A binder for this site has to cover exposed hydrophobic side chains while satisfying the charged groups and loop backbone around them. The target is a DUF2958 domain-containing protein from Blastomonas, possibly one domain of it, and the binder is a helical minibinder of 75 residues.

Target sequence: MKLLTKKLAAQLQRNARQRRAAALAHGTPDPDPLPVMRFFNPLGSASWLATELDEDCILFGLADLGFGCLELGSFALFELEAIRLPLGLGIERDIVFEPVLPLSVHTYAARQCGANVTAQGKLAMADSALRARQKDR

Starting binder: MSLKEKFEKLRKEIIDAAMDGKSLNAEKVDEYMEAVEKILKINDDDLSELKSKERVLLRLLKKLKEEIEEKEKKQ

Computed backbone of the complex, before any changes:
């Protein structure tokens, strides 16, 4: 199944270039972009947030495999596209996804909840809690 | 109509169509029923998750109706 549009792929690639540029610059912190897109398993609880795409079609983001397995890291686009579910279903792109907070807030919220979070109220609470922890430094 | 009411109406339409589709064998009916139950079984306290589930259920209903029509044309 085709999970990306040209526009979404370009945004993911821009985020990847920005991270690389920050890593090469001395004293520049890593960027913390908004998730660009969300994928989900319609027949289970697994979902993925993606912020970056590299030249080998490897995505970066937050993977929730649905069994308490939350991984902030890399996952291959072709692996998501290869998943075959009953009745011709597969992994879906969430076309109603409206990101408003950065991946770091999603990661914090997901670790607190045990799963990826889309509810804006829970994300706002996670944002506030994360900012409070950063202030104590 | 609320998203939850649309969701329940769509669930009923899929179940009714699968049960009334006499051209489908029992294994195929079970496959559709199981898929509907799996979509519904995920924790849906979050209304944004219901929007995603509704879209999948609509596509499933379309697929079911097309499959019934295709088998009826081959008879």
């Amino acid at each position: 199944m085709k999970l990306l549009t040209k526009k979404l792929a370009a945004q993911l690639q821009r985020n990847a270039r920005q991270r690389r540029a920050a890593a090469l610059a001395h004293g520049t912190p890593d960027p913390d972009p908004l998730p660009v897109m969300r994928f989900f398993n319609p027949l289970g609880s697994a979902s993925w947030l993606a912020t970056e795409l590299d030249e080998d079609c490897i995505l970066f983001g937050l993977a929730d495999l649905g069994f308490g397995c939350l991984e902030l890291g890399s996952f291959a686009l072709f692996e998501l596209e290869a998943i075959r579910l009953p009745l011709g279903l597969g992994i879906e792109r969430d076309i109603v996804f409206e990101p408003v907070l950065p991946l770091s807030v999603h990661t914090y919220a997901a670790r607190q909840c045990g799963a990826n979070v889309t509810a804006q109220g829970k994300l706002a609470m996670a944002d506030s809690a994360l900012r409070a922890r950063q202030k104590d430094r | 109509m609320s998203l939850k009411e649309k969701f329940e109406k769509l669930r009923k339409e899929i179940i009714d169509a699968a049960m009334d589709g006499k051209s489908l064998n029992a294994e195929k009916v079970d496959e559709y029923m199981e898929a509907v139950e799996k979509i519904l079984k995920i924790n849906d306290d979050d209304l944004s998750e219901l929007k995603s589930k509704e879209r999948v259920l609509l596509r499933l209903l379309k697929k079911l109706k097309e499959e019934i029509e295709e088998k009826e044309k081959k008879q």

At the outset, the binder's second helix lies against target L43 and L87, while its third runs past target R38, F40, D94 and E92. Each variant applies one or more swaps to the baseline, the best design so far, and is compared with it. Every structure and outcome here is a computer prediction, not a laboratory measurement.

Q: In helix 2, binder E31 rests against target P86 and L87, while binder A35 only grazes target L43 and L87. What does E31V/A35V do?

A: Predicted affinity stays about level, and the baseline stands. V31 keeps only target L87, while V35 meets both P86 and L87. The valines seem to redistribute contact over the same patch with little net gain.

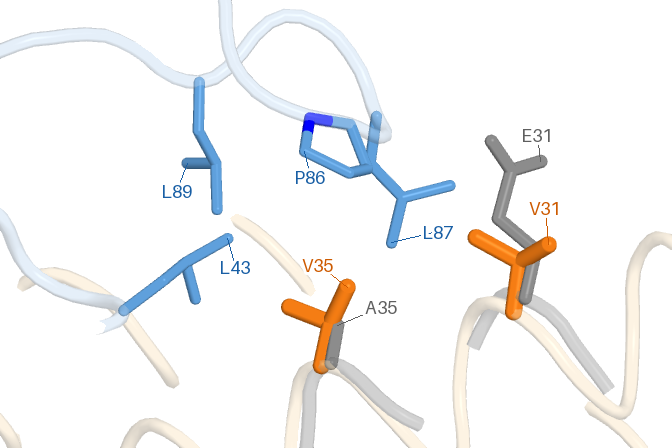
E31V/A35V beside target L43, P86, L87 and L89, with old side chains in gray, new ones in orange and target residues in blue. Here and below, any dashes link polar atoms that lie close in one sampled model; the discussion ignores those that don't recur across predictions.

Q: Binder A26, also in helix 2, has no lasting contact with the target. How does A26S fare?

A: It ties with the baseline in silico and is not kept. S26 stays clear of the target too, as expected for a small change away from the interface. Elsewhere, binder S48 gains a hydrogen bond to target D94 and binder K51 reaches target V96, to no evident benefit.

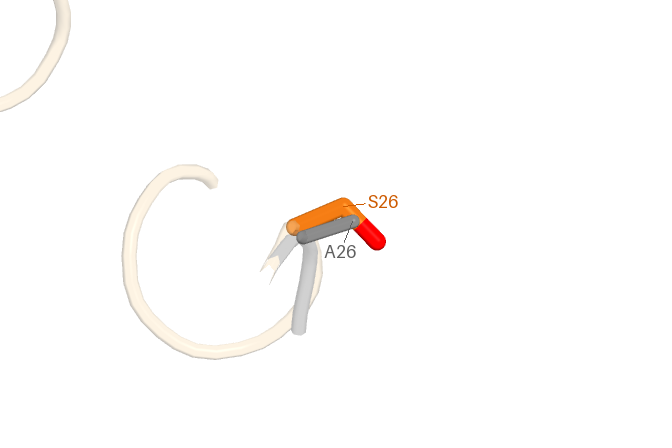
A26S, with no target residue near enough to draw.

Q: Binder E49, in helix 3, forms a salt bridge with target R38. What happens when E49D shortens it?

A: The two are about equal by the score, so E49 stays. Aspartate makes the same bridge, suggesting that either acid can reach the arginine in this pose.

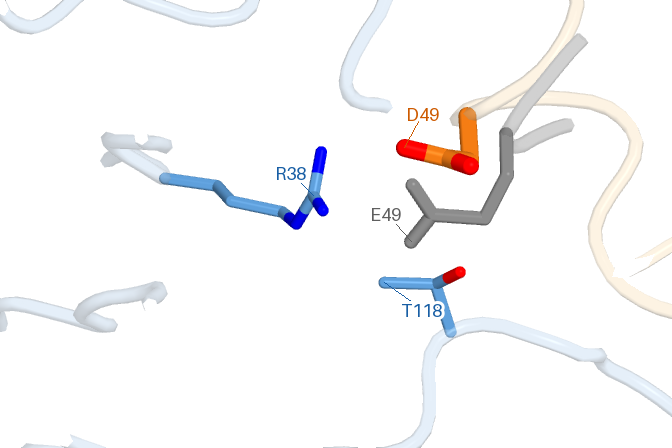
E49D with target R38 and T118.

Q: The ring of binder Y32, in helix 2, lies against target L87. What is the effect of Y32M?

A: Predicted affinity falls, and the swap is dropped. The variant cannot be placed reliably on the target, so its contacts are unknown. A flexible methionine may lack something tyrosine supplies to this arrangement.

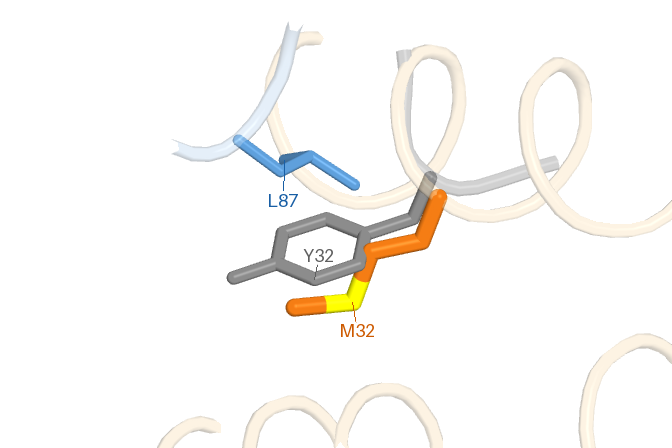
Y32M beside target L87.

Q: Binder E31 touches target P86 and L87, and its neighbor Y32 also touches L87. How does the more hydrophobic pair E31I/Y32F compare?

A: It is a far poorer predicted binder and is discarded. Again the docking is too uncertain to read. Both variants lacking Y32 lose ground, which hints that tyrosine itself, perhaps its hydroxyl, matters in the starting pose, though I31 could share the blame here.

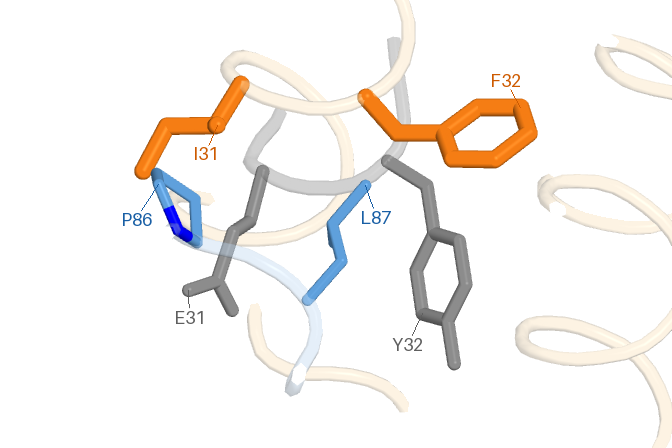
E31I/Y32F beside target P86 and L87.

Q: Binder L47 sits in the loop before helix 3 and makes no persistent contact with the target. What follows from L47Q?

A: Predicted affinity rises sharply, and this variant becomes the baseline. Q47 does not engage the target either, but the binder settles in a different position. In helix 2, E31 and Y32 leave target L87, and K38 leaves target L43. Helix 1 moves in: binder R11 and I15 meet target L43, and R11 hydrogen-bonds to its backbone. The gain appears indirect. A polar residue may alter how the loop and helices sit, although the contacts do not reveal how.

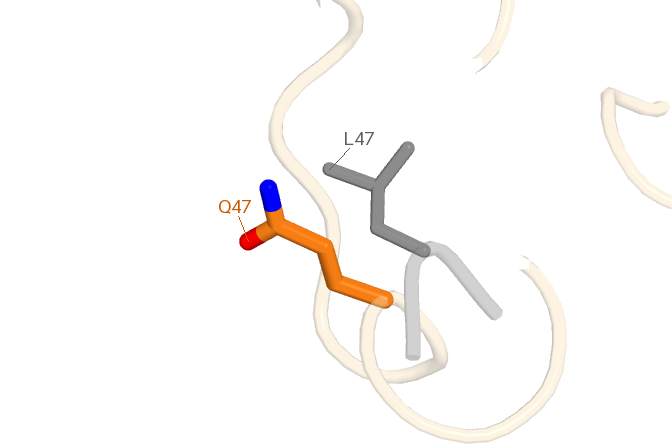
L47Q, with no target residue close enough to be shown.

Q: In the shifted pose, binder D46 in the loop just brushes target A119, and binder E49 has only marginal contact with target R38 and T118. What does D46E/E49D bring?

A: The pair underperforms in silico and is set aside. E46 lies against target A119 and Q120 and hydrogen-bonds to the backbone of Q120 and G121. D49 bridges to target R38 and bonds through its backbone to T118, while binder Q47 and S48 also gain contacts. None of this explains the decline. Since E49D alone was neutral earlier, suspicion falls on E46, but that comparison involved another pose.

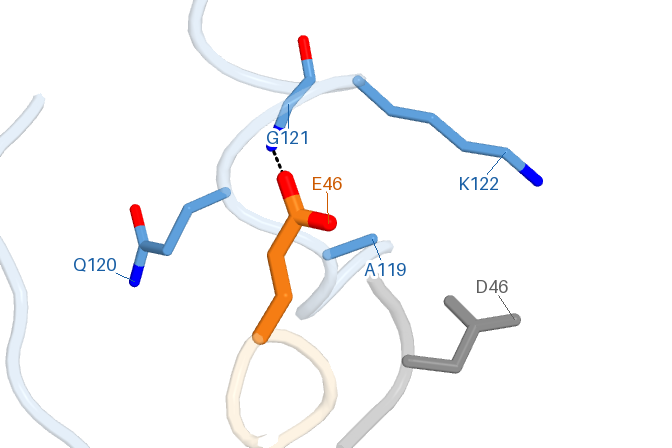
D46E near target A119, Q120, G121 and K122, with the old binder laid onto the new pose.

Q: Binder R11, in helix 1, touches target L43 and hydrogen-bonds to its backbone, while binder E49 still only skims target R38 and T118. What about R11Q/E49D?

A: This variant is superior by the score, and both swaps enter the baseline alongside L47Q. Q11 stays against target L43 but bonds to the backbone of P42 instead, and D49 forms a salt bridge with target R38. A compact neutral amide may suit that loop, and the shorter acid may meet the arginine more neatly. Neither swap is tested alone in this pose, so the credit cannot be divided.

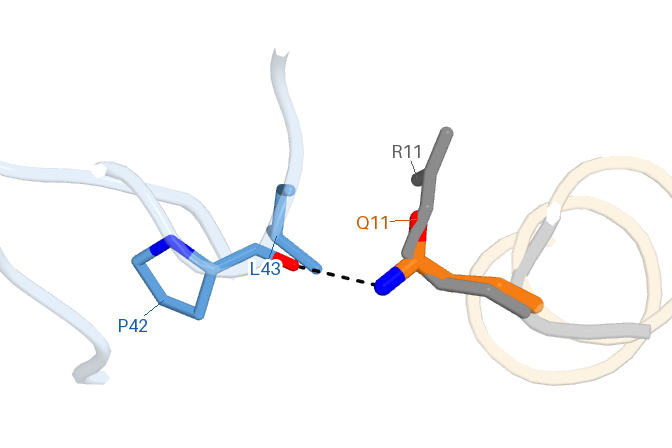
R11Q with target P42 and L43.

Q: Binder S48, at the start of helix 3, hydrogen-bonds to target T118. How does S48N do?

A: Predicted affinity hardly moves, and serine is retained. N48 makes only glancing contact with T118, so the hydrogen bond probably contributes little, perhaps because water can replace it.

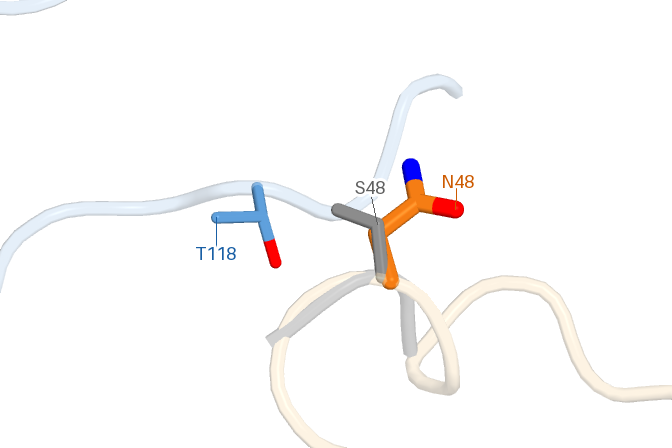
S48N next to target T118.

Q: Binder D46 now sits against target A119. What comes of D46L, which puts a hydrocarbon of similar size there?

A: The swap is expected to hurt badly and is rejected. L46 has no stable contact with the target. Aspartate often shapes turns by bonding to nearby backbone, which leucine cannot do and the longer glutamate does less readily. Such a role would fit both variants at this position, but it remains an inference.

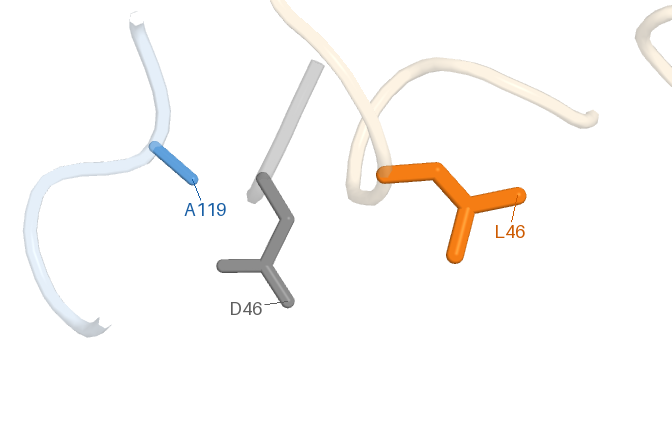
D46L near target A119.

Q: Binder L60, in helix 3, leans on target L87. Does L60M change anything?

A: The variant roughly matches the baseline in silico, and leucine remains. M60 covers the same target residue, so this spot seems to accept either nonpolar shape.

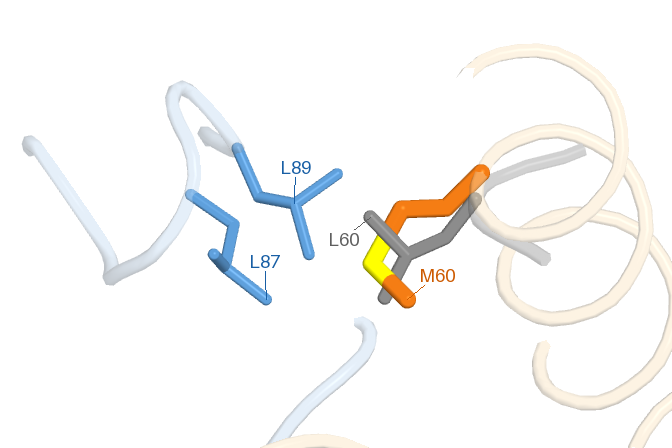
L60M with target L87 and L89.

Q: Binder K53, in helix 3, lies across target F40 and P42 and hydrogen-bonds to the backbone of G44. What does the charge reversal K53E do?

A: Predicted affinity falls steeply, so lysine stays. E53 still touches target F40 but gives up P42 and G44. It pairs with target R38, while binder D49 loses that bridge and bonds to the backbone of target T118. Binder D46 gains backbone bonds to target Q120 and G121. These additions evidently do not compensate: glutamate cannot donate a hydrogen bond to a backbone carbonyl, and it may compete with D49.

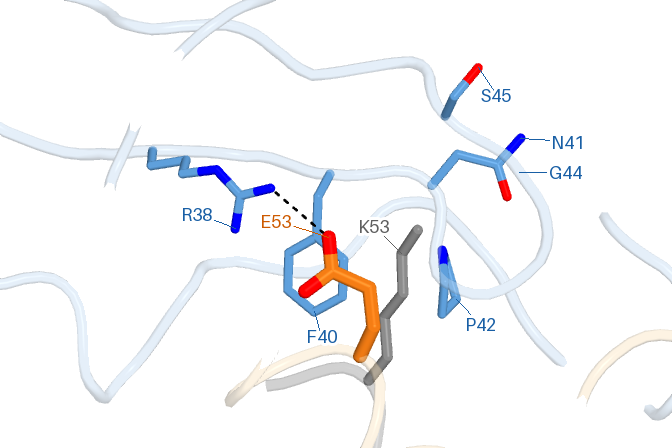
K53E amid target R38, F40, P42 and G44.

Q: Starting from the same lysine, with its contacts to target F40, P42 and G44, how does K53L compare?

A: It is inferior by the score, though less so than K53E, and is not adopted. L53 preserves contact with target F40 and P42, but the G44 bond disappears, as does the bridge from binder D49 to target R38. Together the two swaps suggest that lysine does double duty, its carbon chain covering nonpolar surface and its amine anchoring the target's loop.

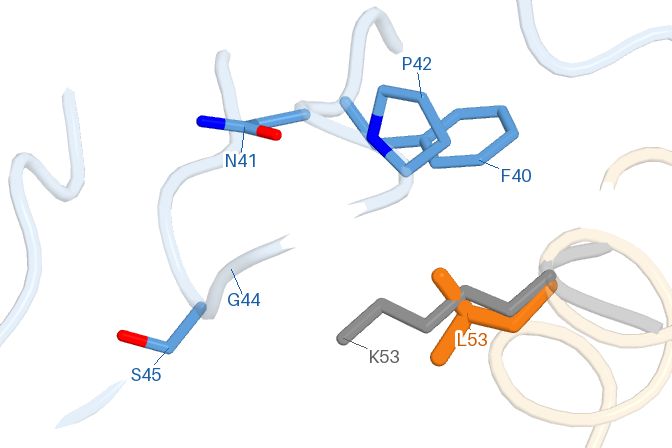
K53L with target F40, P42 and G44.

Q: Binder R55, in helix 3, stretches over target I95 and V96. What is the result of R55Y?

A: Predicted binding is essentially unchanged, and arginine is kept. Y55 touches only V96. Binder D45 gains bonds to the backbone of target Q120 and G121, while the D49 bridge to target R38 is lost. The changes may offset one another, and that bridge is apparently not indispensable.

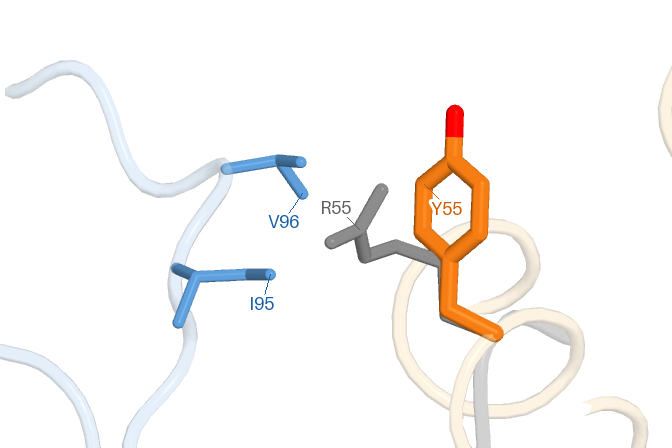
R55Y beside target I95 and V96.

Q: Binder D49 is paired with target R38 in the baseline. How does D49K fare?

A: It is a poorer predicted binder, and the baseline holds. K49 forgoes the bridge, touching target T118 and bonding to the backbone of N116. A positive charge near R38 is probably less welcome than either acid.

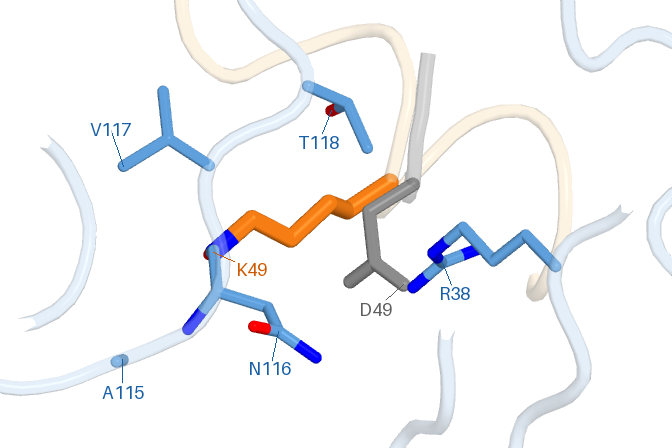
D49K with target R38, N116 and T118.

Q: Binder A18, in helix 1, nestles against target L87. What happens with the larger side chain of A18F?

A: The variant underperforms by a wide margin in silico and is dropped. F18 still touches target L87, but binder M19 no longer does, and binder V56 picks up target L89. The ring likely crowds a spot where alanine lets the helix approach closely.

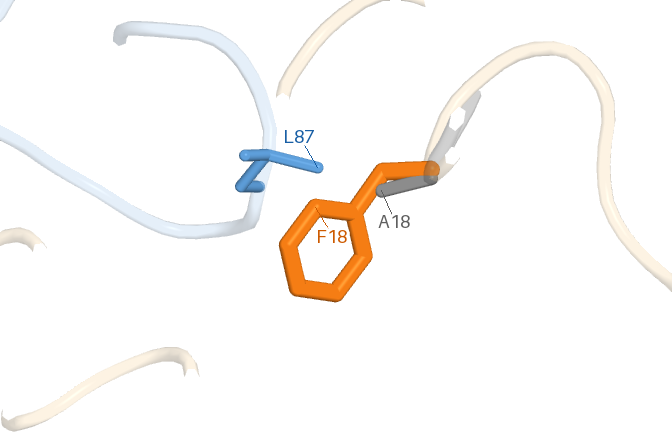
A18F against target L87.

Q: Binder Q11 touches target L43 and bonds to the backbone of P42, while binder R55 covers target I95 and V96. What does Q11K/R55K do?

A: Predicted affinity falls, and neither swap is carried forward. K11 still touches target L43 and bonds to its backbone, as arginine did. K55 keeps only V96, and binder D46 gains contacts with target Q120 and G121. Tyrosine at 55 also lost I95 without penalty, which points toward position 11 preferring glutamine to a cation, but the two swaps are not separated.

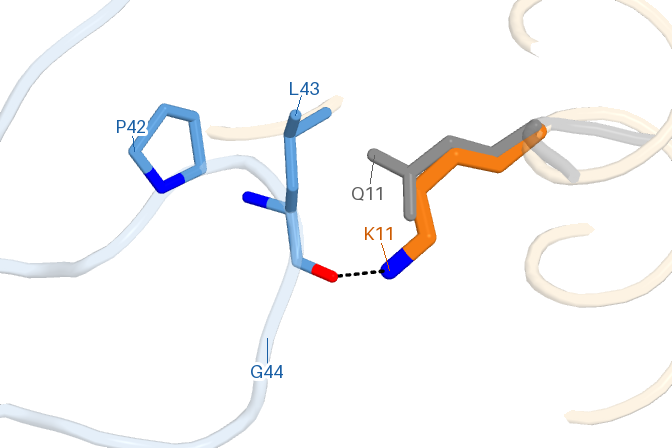
Q11K with target P42, L43 and G44.

Q: Binder R59, in helix 3, makes a salt bridge with target E92. How does R59K compare?

A: It comes out about even by the score, leaving the baseline as it is. K59 forms no consistent contact with the target, so this bridge seems to add little.

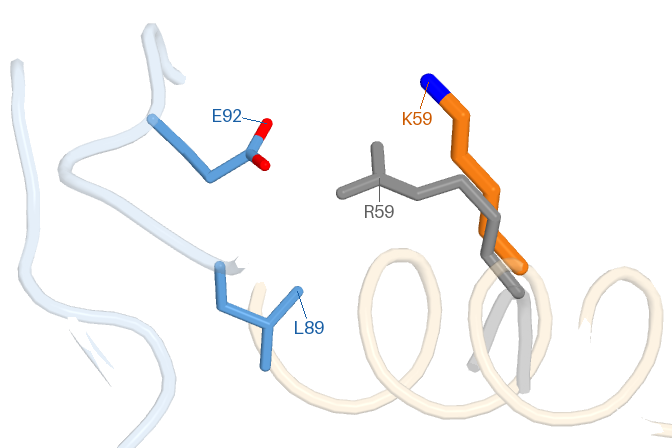
R59K near target L89 and E92.

The best design overall carries R11Q/L47Q/E49D. It far outperforms the starting binder in silico, and its interface is predicted with confidence.

Final binder: MSLKEKFEKLQKEIIDAAMDGKSLNAEKVDEYMEAVEKILKINDDDQSDLKSKERVLLRLLKKLKEEIEEKEKKQ

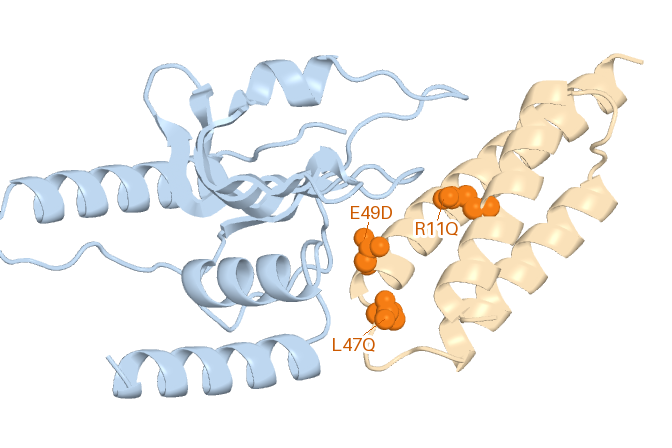
The final complex, with the target in pale blue, the binder in pale orange and the side chains that differ from the start as orange spheres.

The predictions favor a binder that presents helices 1 and 3 to this target, an arrangement that appears when polar glutamine replaces leucine at binder position 47. Target L43 and L87 take nonpolar cover from binder I15, A18, M19 and L60, with a small side chain preferred at 18 and leucine or methionine acceptable at 60. Target F40 and P42 are covered by binder K53 and V56, while binder S52 touches F40 and bonds to target D94.

Among the polar positions, the predictions favor lysine at binder 53 to reach the backbone of target G44, aspartate at 46 beside target A119, and an acid at 49 facing target R38. Glutamine at 11, bonded to the backbone of target P42, also looks suitable, though its evidence comes only from paired swaps. Binder positions 48, 55 and 59 each tolerate the single swap tried there.

The changes to avoid, by these predictions, are a bulky ring at 18, leucine at 46, a positive charge at 49, and an acidic or purely nonpolar side chain at 53. Extra contacts with target Q120 and G121 are no sign of progress, since they never accompany a better predicted binder.